A phenylalanine on a helix of the spore protease YyaC stood out in the site addressed by a 77-residue minibinder, amid other nonpolar side chains and loops bearing charged and polar groups. Every structure and effect on binding described here was computed, not measured.

Target sequence: MKFVFRITYDQPEAENELARVLSNLLTGDGEEVIFLCIGTDKNILDCLGPLVGTMLQEAVPEIPVYGTLDNPVHAKNLVPVLREINKNHPRAREVAVDACLGRPEEIGLIKLREGSLFPGKALNKALPAVGDISLTGTVAAYPQENKYRDLTSGSFAPVYHIARVITQGIRLALGRQL

Starting binder sequence: MSLEEFKKLHDEFVEEFKKGKVSEEFGQRLIKLMFAILGKIIKDADPEEVDELSYLLDKLQYLYNKYQEELKKKKKQ

Modelled complex:
Amino acid sequence: MKFVFRITYDQPEAENELARVLSNLLTGDGEEVIFLCIGTDKNILDCLGPLVGTMLQEAVPEIPVYGTLDNPVHAKNLVPVLREINKNHPRAREVAVDACLGRPEEIGLIKLREGSLFPGKALNKALPAVGDISLTGTVAAYPQENKYRDLTSGSFAPVYHIARVITQGIRLALGRQL
Amino acid sequence: MSLEEFKKLHDEFVEEFKKGKVSEEFGQRLIKLMFAILGKIIKDADPEEVDELSYLLDKLQYLYNKYQEELKKKKKQ
């Protein structure tokens, strides 16, 4: 992983700074960009990707998006979706979006990386890495500070705020290209 | 649908759960309610309503987590 940009959703210029950096990573006129938004519709901490995908469909309807609240992309269907992407968009730059866990002080952190991400929070390496560019949001803490997985330790507000910043950052970045 | 209507539905799901409702149908209906609330949050820009709906969503997620724990216990038996 060669480049990492970090910003928290609550910084005053978060959307604009994210847009600036993402615009620099999206290169070349005529290069198609697609979004692969990873997550489930079964857990509000896992729905960051699908939430971004749904918001993008409203904000930038002409851009191909895989993964929405209505049609989520997760471990069970990732491989068929990757095949569809390769068939329909064989030369596109792929921006992957997913939630992650972190330390408590990292909740709200957005990371933009030049390079792929490994889907899911379990660190299972059996699934393929995805994306030419990756966006992650830290939505909850690891259970490292206690020995139990407390499913009530996270909340939806950071997920929503991260999703808004990511969506607006993408919209602004694509507007800079047009 | 209003915030008060969502609160009433939450209370109804809590009562159903207390009565031992651990079917997969209960879980699916609960997920649908949670995503209906998400839909309202997406459409509304009012920060105060978003905060209240987000808090209600946290309560529903907690209920869903308890439901999943109970479903796992029944499948092991």
């Amino acid at each position: 992983m060669k480049f990492v940009f970090r910003i928290t959703y609550d910084q005053p210029e978060a959307e604009n700074e994210l847009a600036r950096v993402l615009s620099n990573l999206l290169t070349g006129d005529g290069e198609e960009v697609i979004f692969l938004c990873i997550g489930t519709d079964k857990n509000i901490l896992d729905c960051l990707g699908p939430l971004v995908g749904t918001m993008l469909q409203e904000a930038v309807p002409e851009i191909p998006v895989y993964g929405t609240l209505d049609n989520p992309v997760h471990a069970k269907n990732l491989v068929p979706v990757l095949r569809e992407i390769n068939k329909n968009h064989p030369r596109a730059r792929e921006v992957a979006v997913d939630a992650c866990l972190g330390r408590p002080e990292e909740i709200g952190l957005i990371k933009l990386r030049e390079g792929s991400l490994f889907p899911g929070k379990a660190l299972n390496k059996a699934l393929p890495a995805v994306g030419d560019i990756s966006l992650t949001g830290t939505v909850a803490a690891y259970p490292q500070e206690n020995k139990y997985r407390d499913l009530t330790s996270g909340s939806f507000a950071p997920v929503y705020h991260i999703a808004r910043v990511i969506t607006q950052g993408i919209r602004l970045a694509l507007g800079r290209q047009l | 649908m209003s915030l008060e209507e969502f609160k009433k539905l939450h209370d109804e799901f809590v009562e159903e759960f207390k009565k031992g409702k651990v079917s997969e149908e209960f879980g699916q209906r609960l997920i649908k309610l949670m995503f209906a609330i998400l839909g309202k949050i997406i459409k509304d820009a009012d920060p105060e309503e978003v905060d209240e709906l987000s808090y209600l969503l946290d309560k529903l997620q907690y209920l869903y987590n308890k439901y999943q724990e109970e479903l796992k216990k029944k499948k092991k038996q």

In the starting model, binder Leu38 and Ile41 on helix 2 and Leu57 on helix 3 gathered around that phenylalanine, target Phe156. Binder Asp58 and Gln61 formed hydrogen bonds to the target backbone at Phe156 and Ile44, respectively. Each mutation was made in the best binder so far, called the incumbent, and judged against it.

## Mutant 1

For phenylalanine 35 to lysine, the model expected binding to rise sharply. On helix 2, the phenylalanine had rested against target Asp41 and Leu69, whereas the lysine formed a salt bridge with Asp41. Giving that carboxylate a positive partner probably explained the gain. Elsewhere, binder Ile42 reached target Thr54, and binder Leu57 left target Ile44. This mutant became the incumbent.

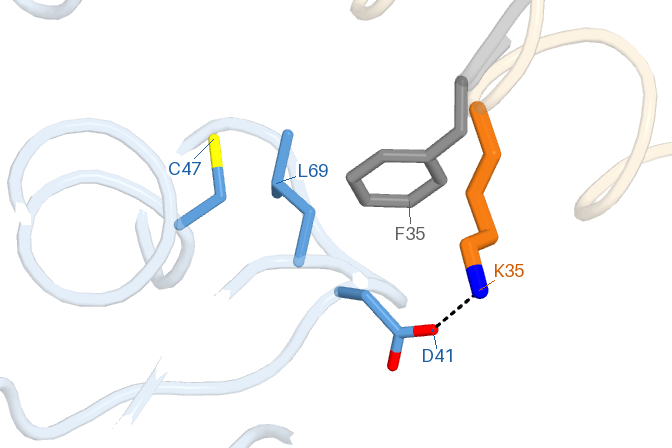
Phenylalanine 35 (gray) to lysine (orange), with target Asp41, Cys47 and Leu69 (blue). Only one of the repeated predictions is pictured each time, with dashes for its possible hydrogen bonds; the text goes by what most predictions agree on, which may be fewer bonds.

## Mutant 2

Mutating lysine 43 to tyrosine weakened predicted binding. The helix 2 lysine had only grazed target Glu58, and the tyrosine lay against it. Closer contact apparently did not make up for removing a positive charge near an acid, and Lys43 was kept.

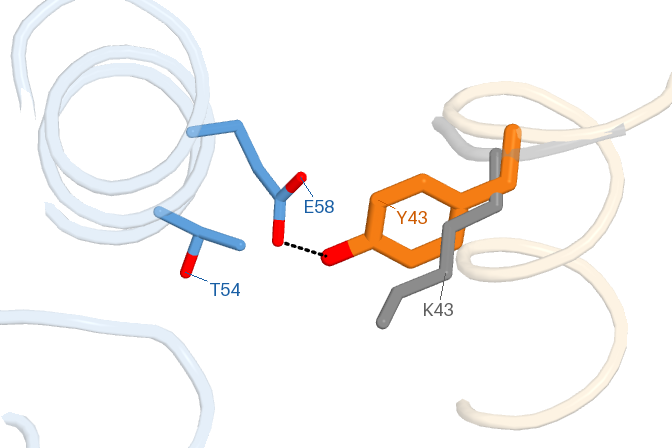
Lysine 43 to tyrosine, with target Thr54 and Glu58.

## Mutant 3

With leucine 57 changed to phenylalanine, binding was expected to fall far below that of the incumbent. The leucine had contacted target Phe156, but the mutant could not be placed reliably on the target. A rigid ring may have fitted poorly, though no dependable contacts showed this. Leu57 stayed.

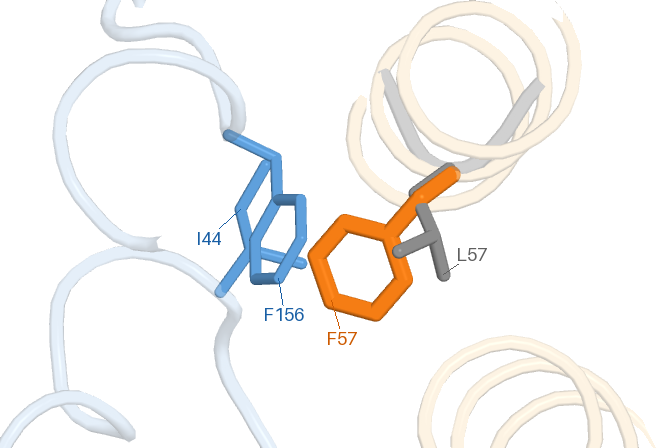
Leucine 57 to phenylalanine, overlaid on the earlier design's pose, with target Ile44 and Phe156.

## Mutant 4

Changing lysine 35 to leucine gave a binder predicted to bind less strongly. Leucine touched target Asp41 and Leu69 but could not form the lysine's salt bridge to Asp41. This suggested that charge mattered more here than nonpolar contact, and Lys35 was retained.

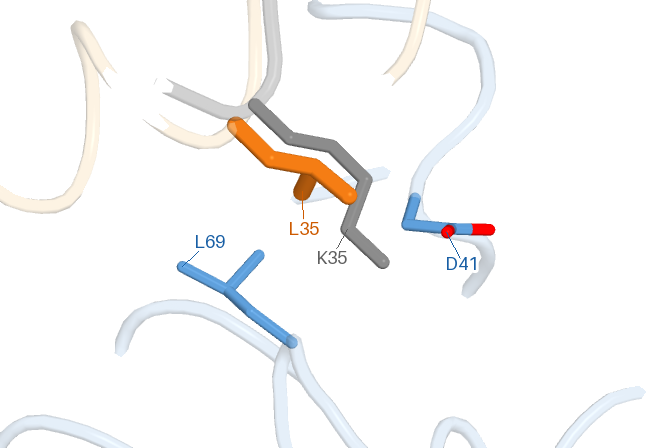
Lysine 35 to leucine, with target Asp41 and Leu69.

## Mutant 5

The modelled grip of the glutamine 61 to arginine mutant loosened greatly. From helix 3, glutamine had nestled against target Asn43 and Ile44 and hydrogen-bonded to the Ile44 backbone. The mutant's binding arrangement was uncertain, so a mismatch between the longer, charged arginine and this loop remained conjecture. Gln61 stayed.

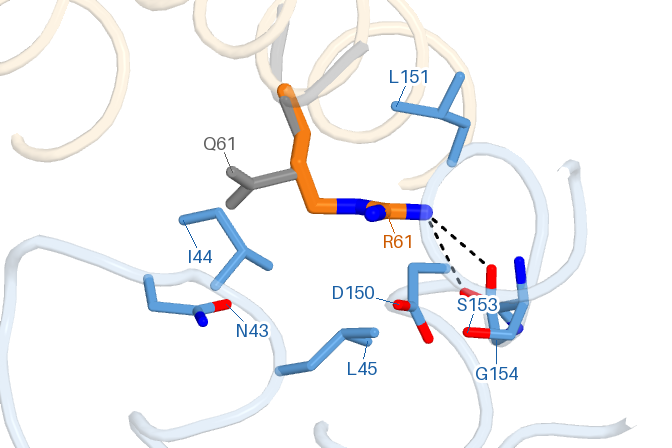
Glutamine 61 to arginine, with target residues including Asn43, Ile44 and Asp150.

## Mutant 6

For glycine 39 to leucine, the computed interface was likely better than the incumbent's. Glycine had made no stable target contact, whereas leucine reached from helix 2 to target Leu69. The added nonpolar contact plausibly helped, as might leucine's greater preference for helices. This mutant, carrying Lys35 and Leu39, became the incumbent.

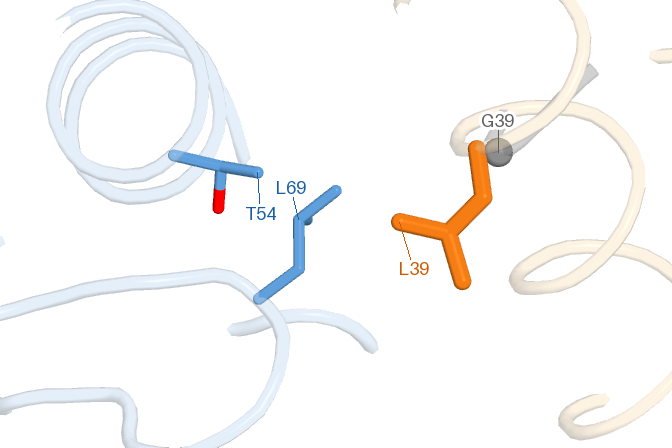
Glycine 39 to leucine, with target Thr54 and Leu69.

## Mutant 7

For leucine 71 to tyrosine, the model expected binding to hold. Neither side chain consistently engaged the target from this part of helix 3, which probably explained the indifference. The incumbent stood.

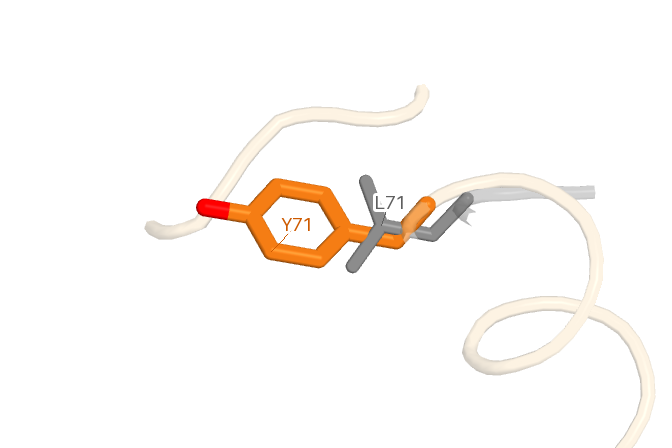
Leucine 71 to tyrosine, with no target residue near enough to draw.

## Mutant 8

Mutating serine 54 to leucine weakened predicted binding. The helix 3 serine had just brushed target Phe156, while leucine pressed against Phe156, Ala157 and Tyr160. However, binder Ile41 lost contact with target Phe156, and binder Leu39 with target Leu69. The added bulk seemed to displace existing packing, and Ser54 was kept.

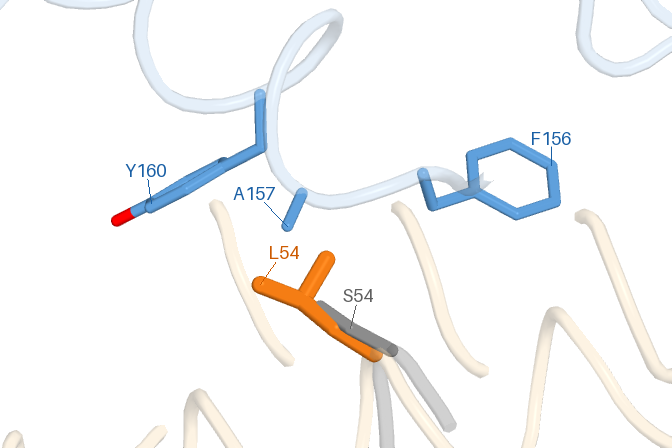
Serine 54 to leucine, with target Phe156, Ala157 and Tyr160.

## Mutant 9

With aspartate 58 changed to threonine, binding was expected to decrease steeply. Both helix 3 residues touched target Ser155 and hydrogen-bonded to the Phe156 backbone, so the local contacts did not explain the loss, although a carboxylate may accept that bond more strongly. Binder Leu39 also left target Leu69, while binder Ser54 and Leu57 gained contact with target Phe156 and Ile44, respectively. Asp58 stayed.

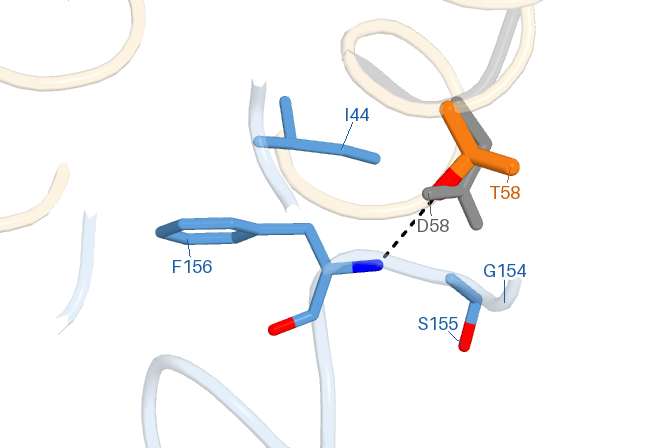
Aspartate 58 to threonine, with target Ile44, Gly154, Ser155 and Phe156.

## Mutant 10

Changing glutamine 61 to methionine gave a binder predicted to bind much less strongly. Methionine preserved the contacts with target Asn43 and Ile44 but lacked the hydrogen bond to the Ile44 backbone. Because the side chains are similar in size, the result pointed to the amide as the important feature. Gln61 was retained.

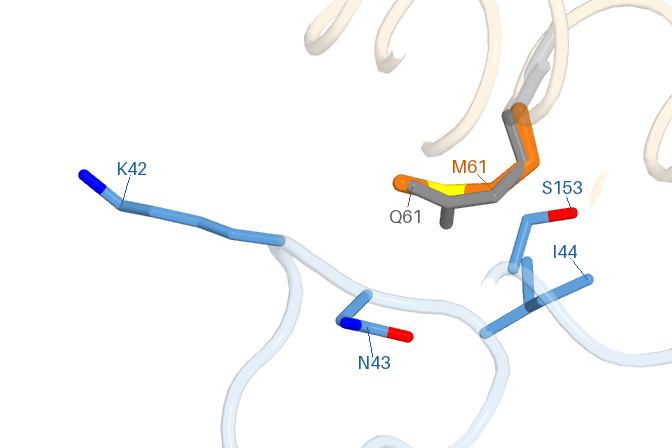
Glutamine 61 to methionine, with target Lys42, Asn43, Ile44 and Ser153.

## Mutant 11

The modelled grip of the leucine 57 to methionine mutant neither tightened nor loosened appreciably. Flexible methionine kept the contact with target Phe156 and added Ile44. Meanwhile, the incumbent's salt bridges from binder Lys35 to target Asp41 and from binder Lys43 to target Glu58 disappeared. Gains and losses may have cancelled, and the mutation was not adopted.

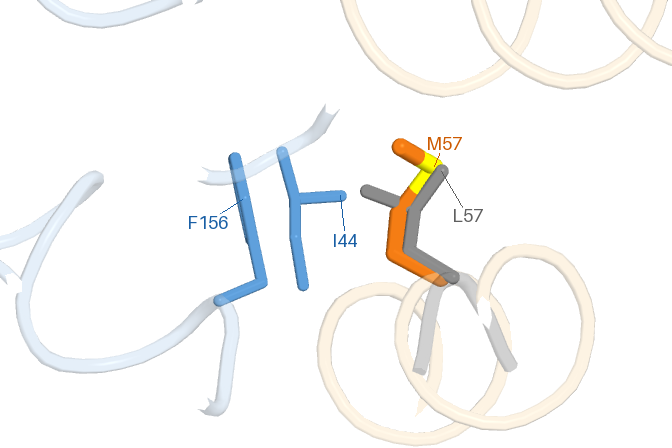
Leucine 57 to methionine, with target Ile44 and Phe156.

## Mutant 12

For isoleucine 42 to asparagine, the computed interface was likely far worse than the incumbent's. The helix 2 isoleucine had covered Leu51, Thr54 and Met55 on a target helix. Asparagine exchanged this packing for a hydrogen bond to target Glu58, apparently poor compensation for abandoning a largely nonpolar patch. Ile42 stayed.

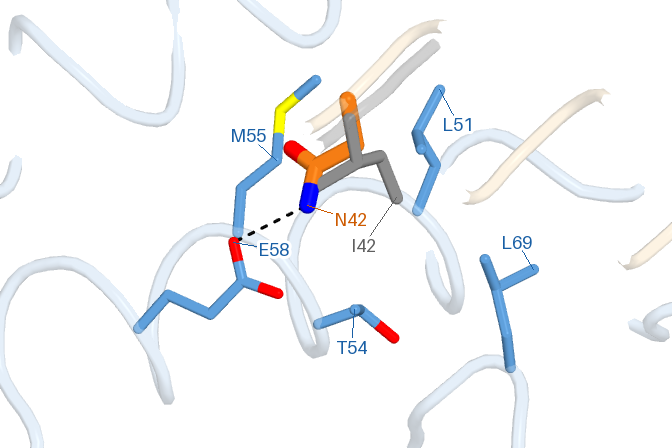
Isoleucine 42 to asparagine, with target residues including Leu51, Thr54, Met55 and Glu58.

## Mutant 13

For isoleucine 41 to glutamate, the model expected binding to fall. Both side chains lay against target Phe156 and Tyr160, so the contacts alone gave no reason. Partly burying a negative charge beside aromatic rings was a plausible cost. Ile41 was kept.

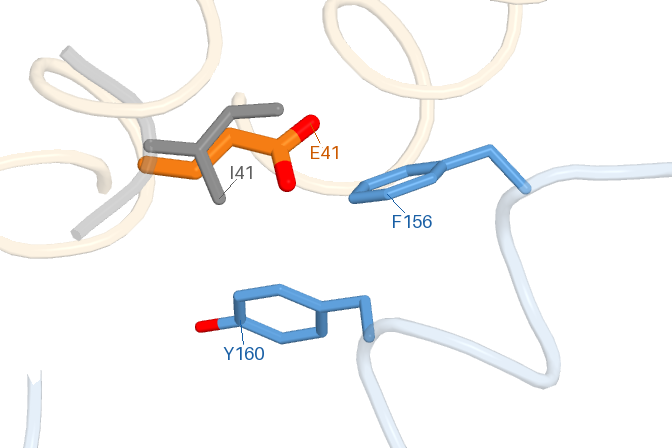
Isoleucine 41 to glutamate, with target Phe156 and Tyr160.

## Mutant 14

Mutating isoleucine 42 to phenylalanine greatly weakened predicted binding. The ring kept contact with target Met55 and reached Glu58 but lost Leu51 and Thr54. Binder Leu39 also parted from target Leu69, and binder Lys43 lost its salt bridge to target Glu58. Together with the asparagine mutant, this suggested that the patch required a compact shape as well as nonpolar character. Ile42 remained.

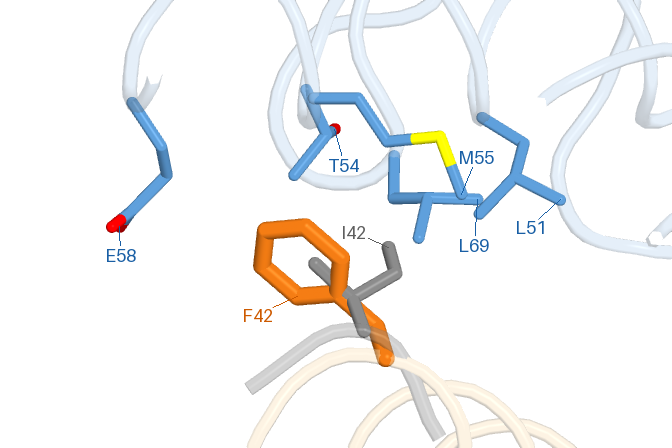
Isoleucine 42 to phenylalanine, with target Leu51, Thr54, Met55, Glu58 and Leu69.

## Mutant 15

With lysine 35 changed to tyrosine, binding was expected to drop far below that of the incumbent. There, the lysine both paired with target Asp41 and hydrogen-bonded to the Leu69 backbone. Tyrosine instead leaned on target Leu69 and hydrogen-bonded to Asp70, while binder Leu39 lost its Leu69 contact. As with phenylalanine and leucine, the missing positive charge probably contributed. Lys35 stayed.

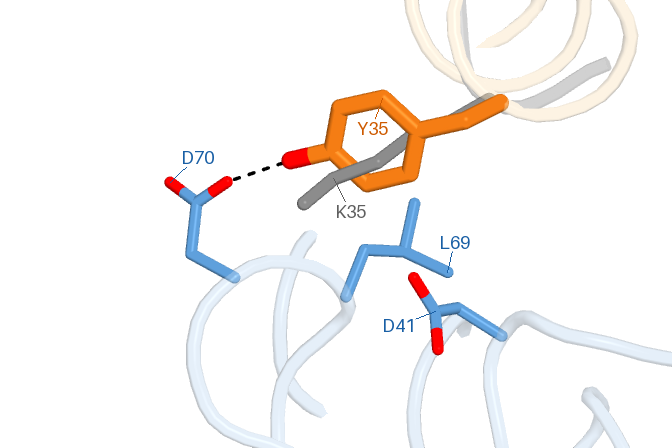
Lysine 35 to tyrosine, with target Asp41, Leu69 and Asp70.

## Mutant 16

Changing leucine 39 to methionine gave a binder predicted to bind about as strongly. Methionine maintained the contact with target Leu69 and extended to Thr54 without evident benefit. Either nonpolar side chain seemed adequate, and Leu39 was kept.

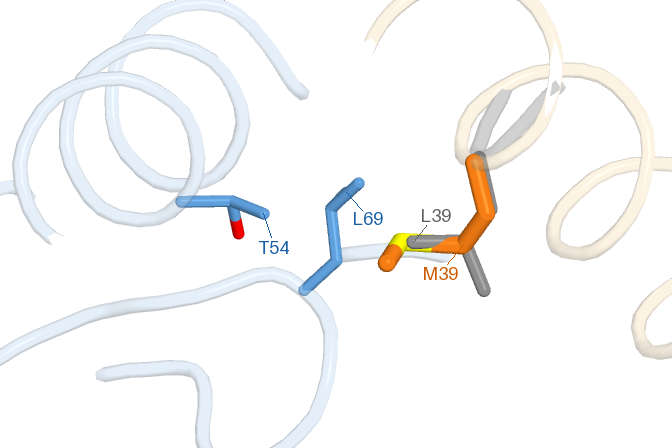
Leucine 39 to methionine, with target Thr54 and Leu69.

## Mutant 17

The modelled grip of the leucine 57 to histidine mutant loosened severely. Leucine had sat against target Phe156, but the mutant yielded no trustworthy complex from which to read contacts. The similar result with phenylalanine, and the tolerance of methionine, suggested that rings suited this position poorly. The incumbent stood.

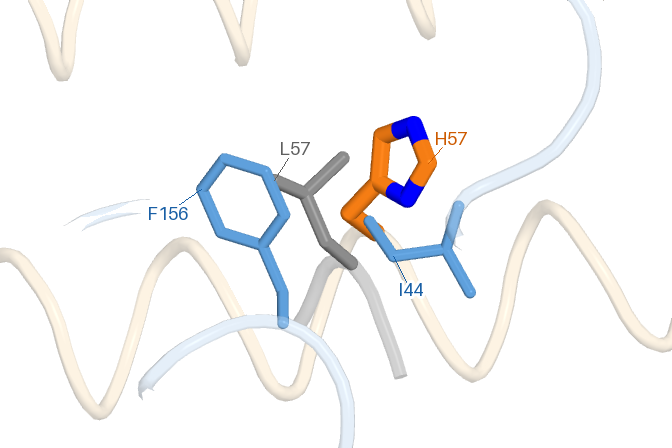
Leucine 57 to histidine, with target Ile44 and Phe156.

## The resulting design

The best design combined phenylalanine 35 to lysine with glycine 39 to leucine. It was predicted to bind far better than the starting binder, and its interface was modelled with confidence.

Final binder sequence: MSLEEFKKLHDEFVEEFKKGKVSEEFGQRLIKLMKAILLKIIKDADPEEVDELSYLLDKLQYLYNKYQEELKKKKKQ

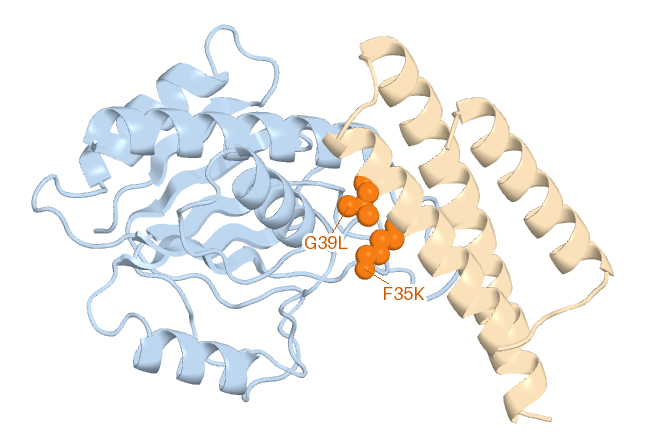
The final complex, with the target pale blue, the binder pale orange and the side chains that differ from the start as orange spheres.

The predictions favored a binder with aliphatic side chains on the target's nonpolar surfaces: Ile42 on target Leu51, Thr54 and Met55, Ile41 on target Phe156 and Tyr160, and leucine or methionine at both 57, beside target Phe156, and 39, beside target Leu69. Binder Ile31, Leu38 and Val50 also contacted the target but were not varied.

Around this packing, the predictions favored specific polar partners: binder Lys35 for target Asp41, binder Lys43 for target Glu58, and the Asp58 carboxylate and Gln61 amide for the target backbone at Phe156 and Ile44. They disfavored aromatic rings at binder positions 35, 42, 43 and 57, leucine at 35 or 54, polar replacements at 41 or 42, threonine at 58, and methionine or arginine at 61. Added bulk was favored where it reached nonpolar target surface while leaving existing contacts intact.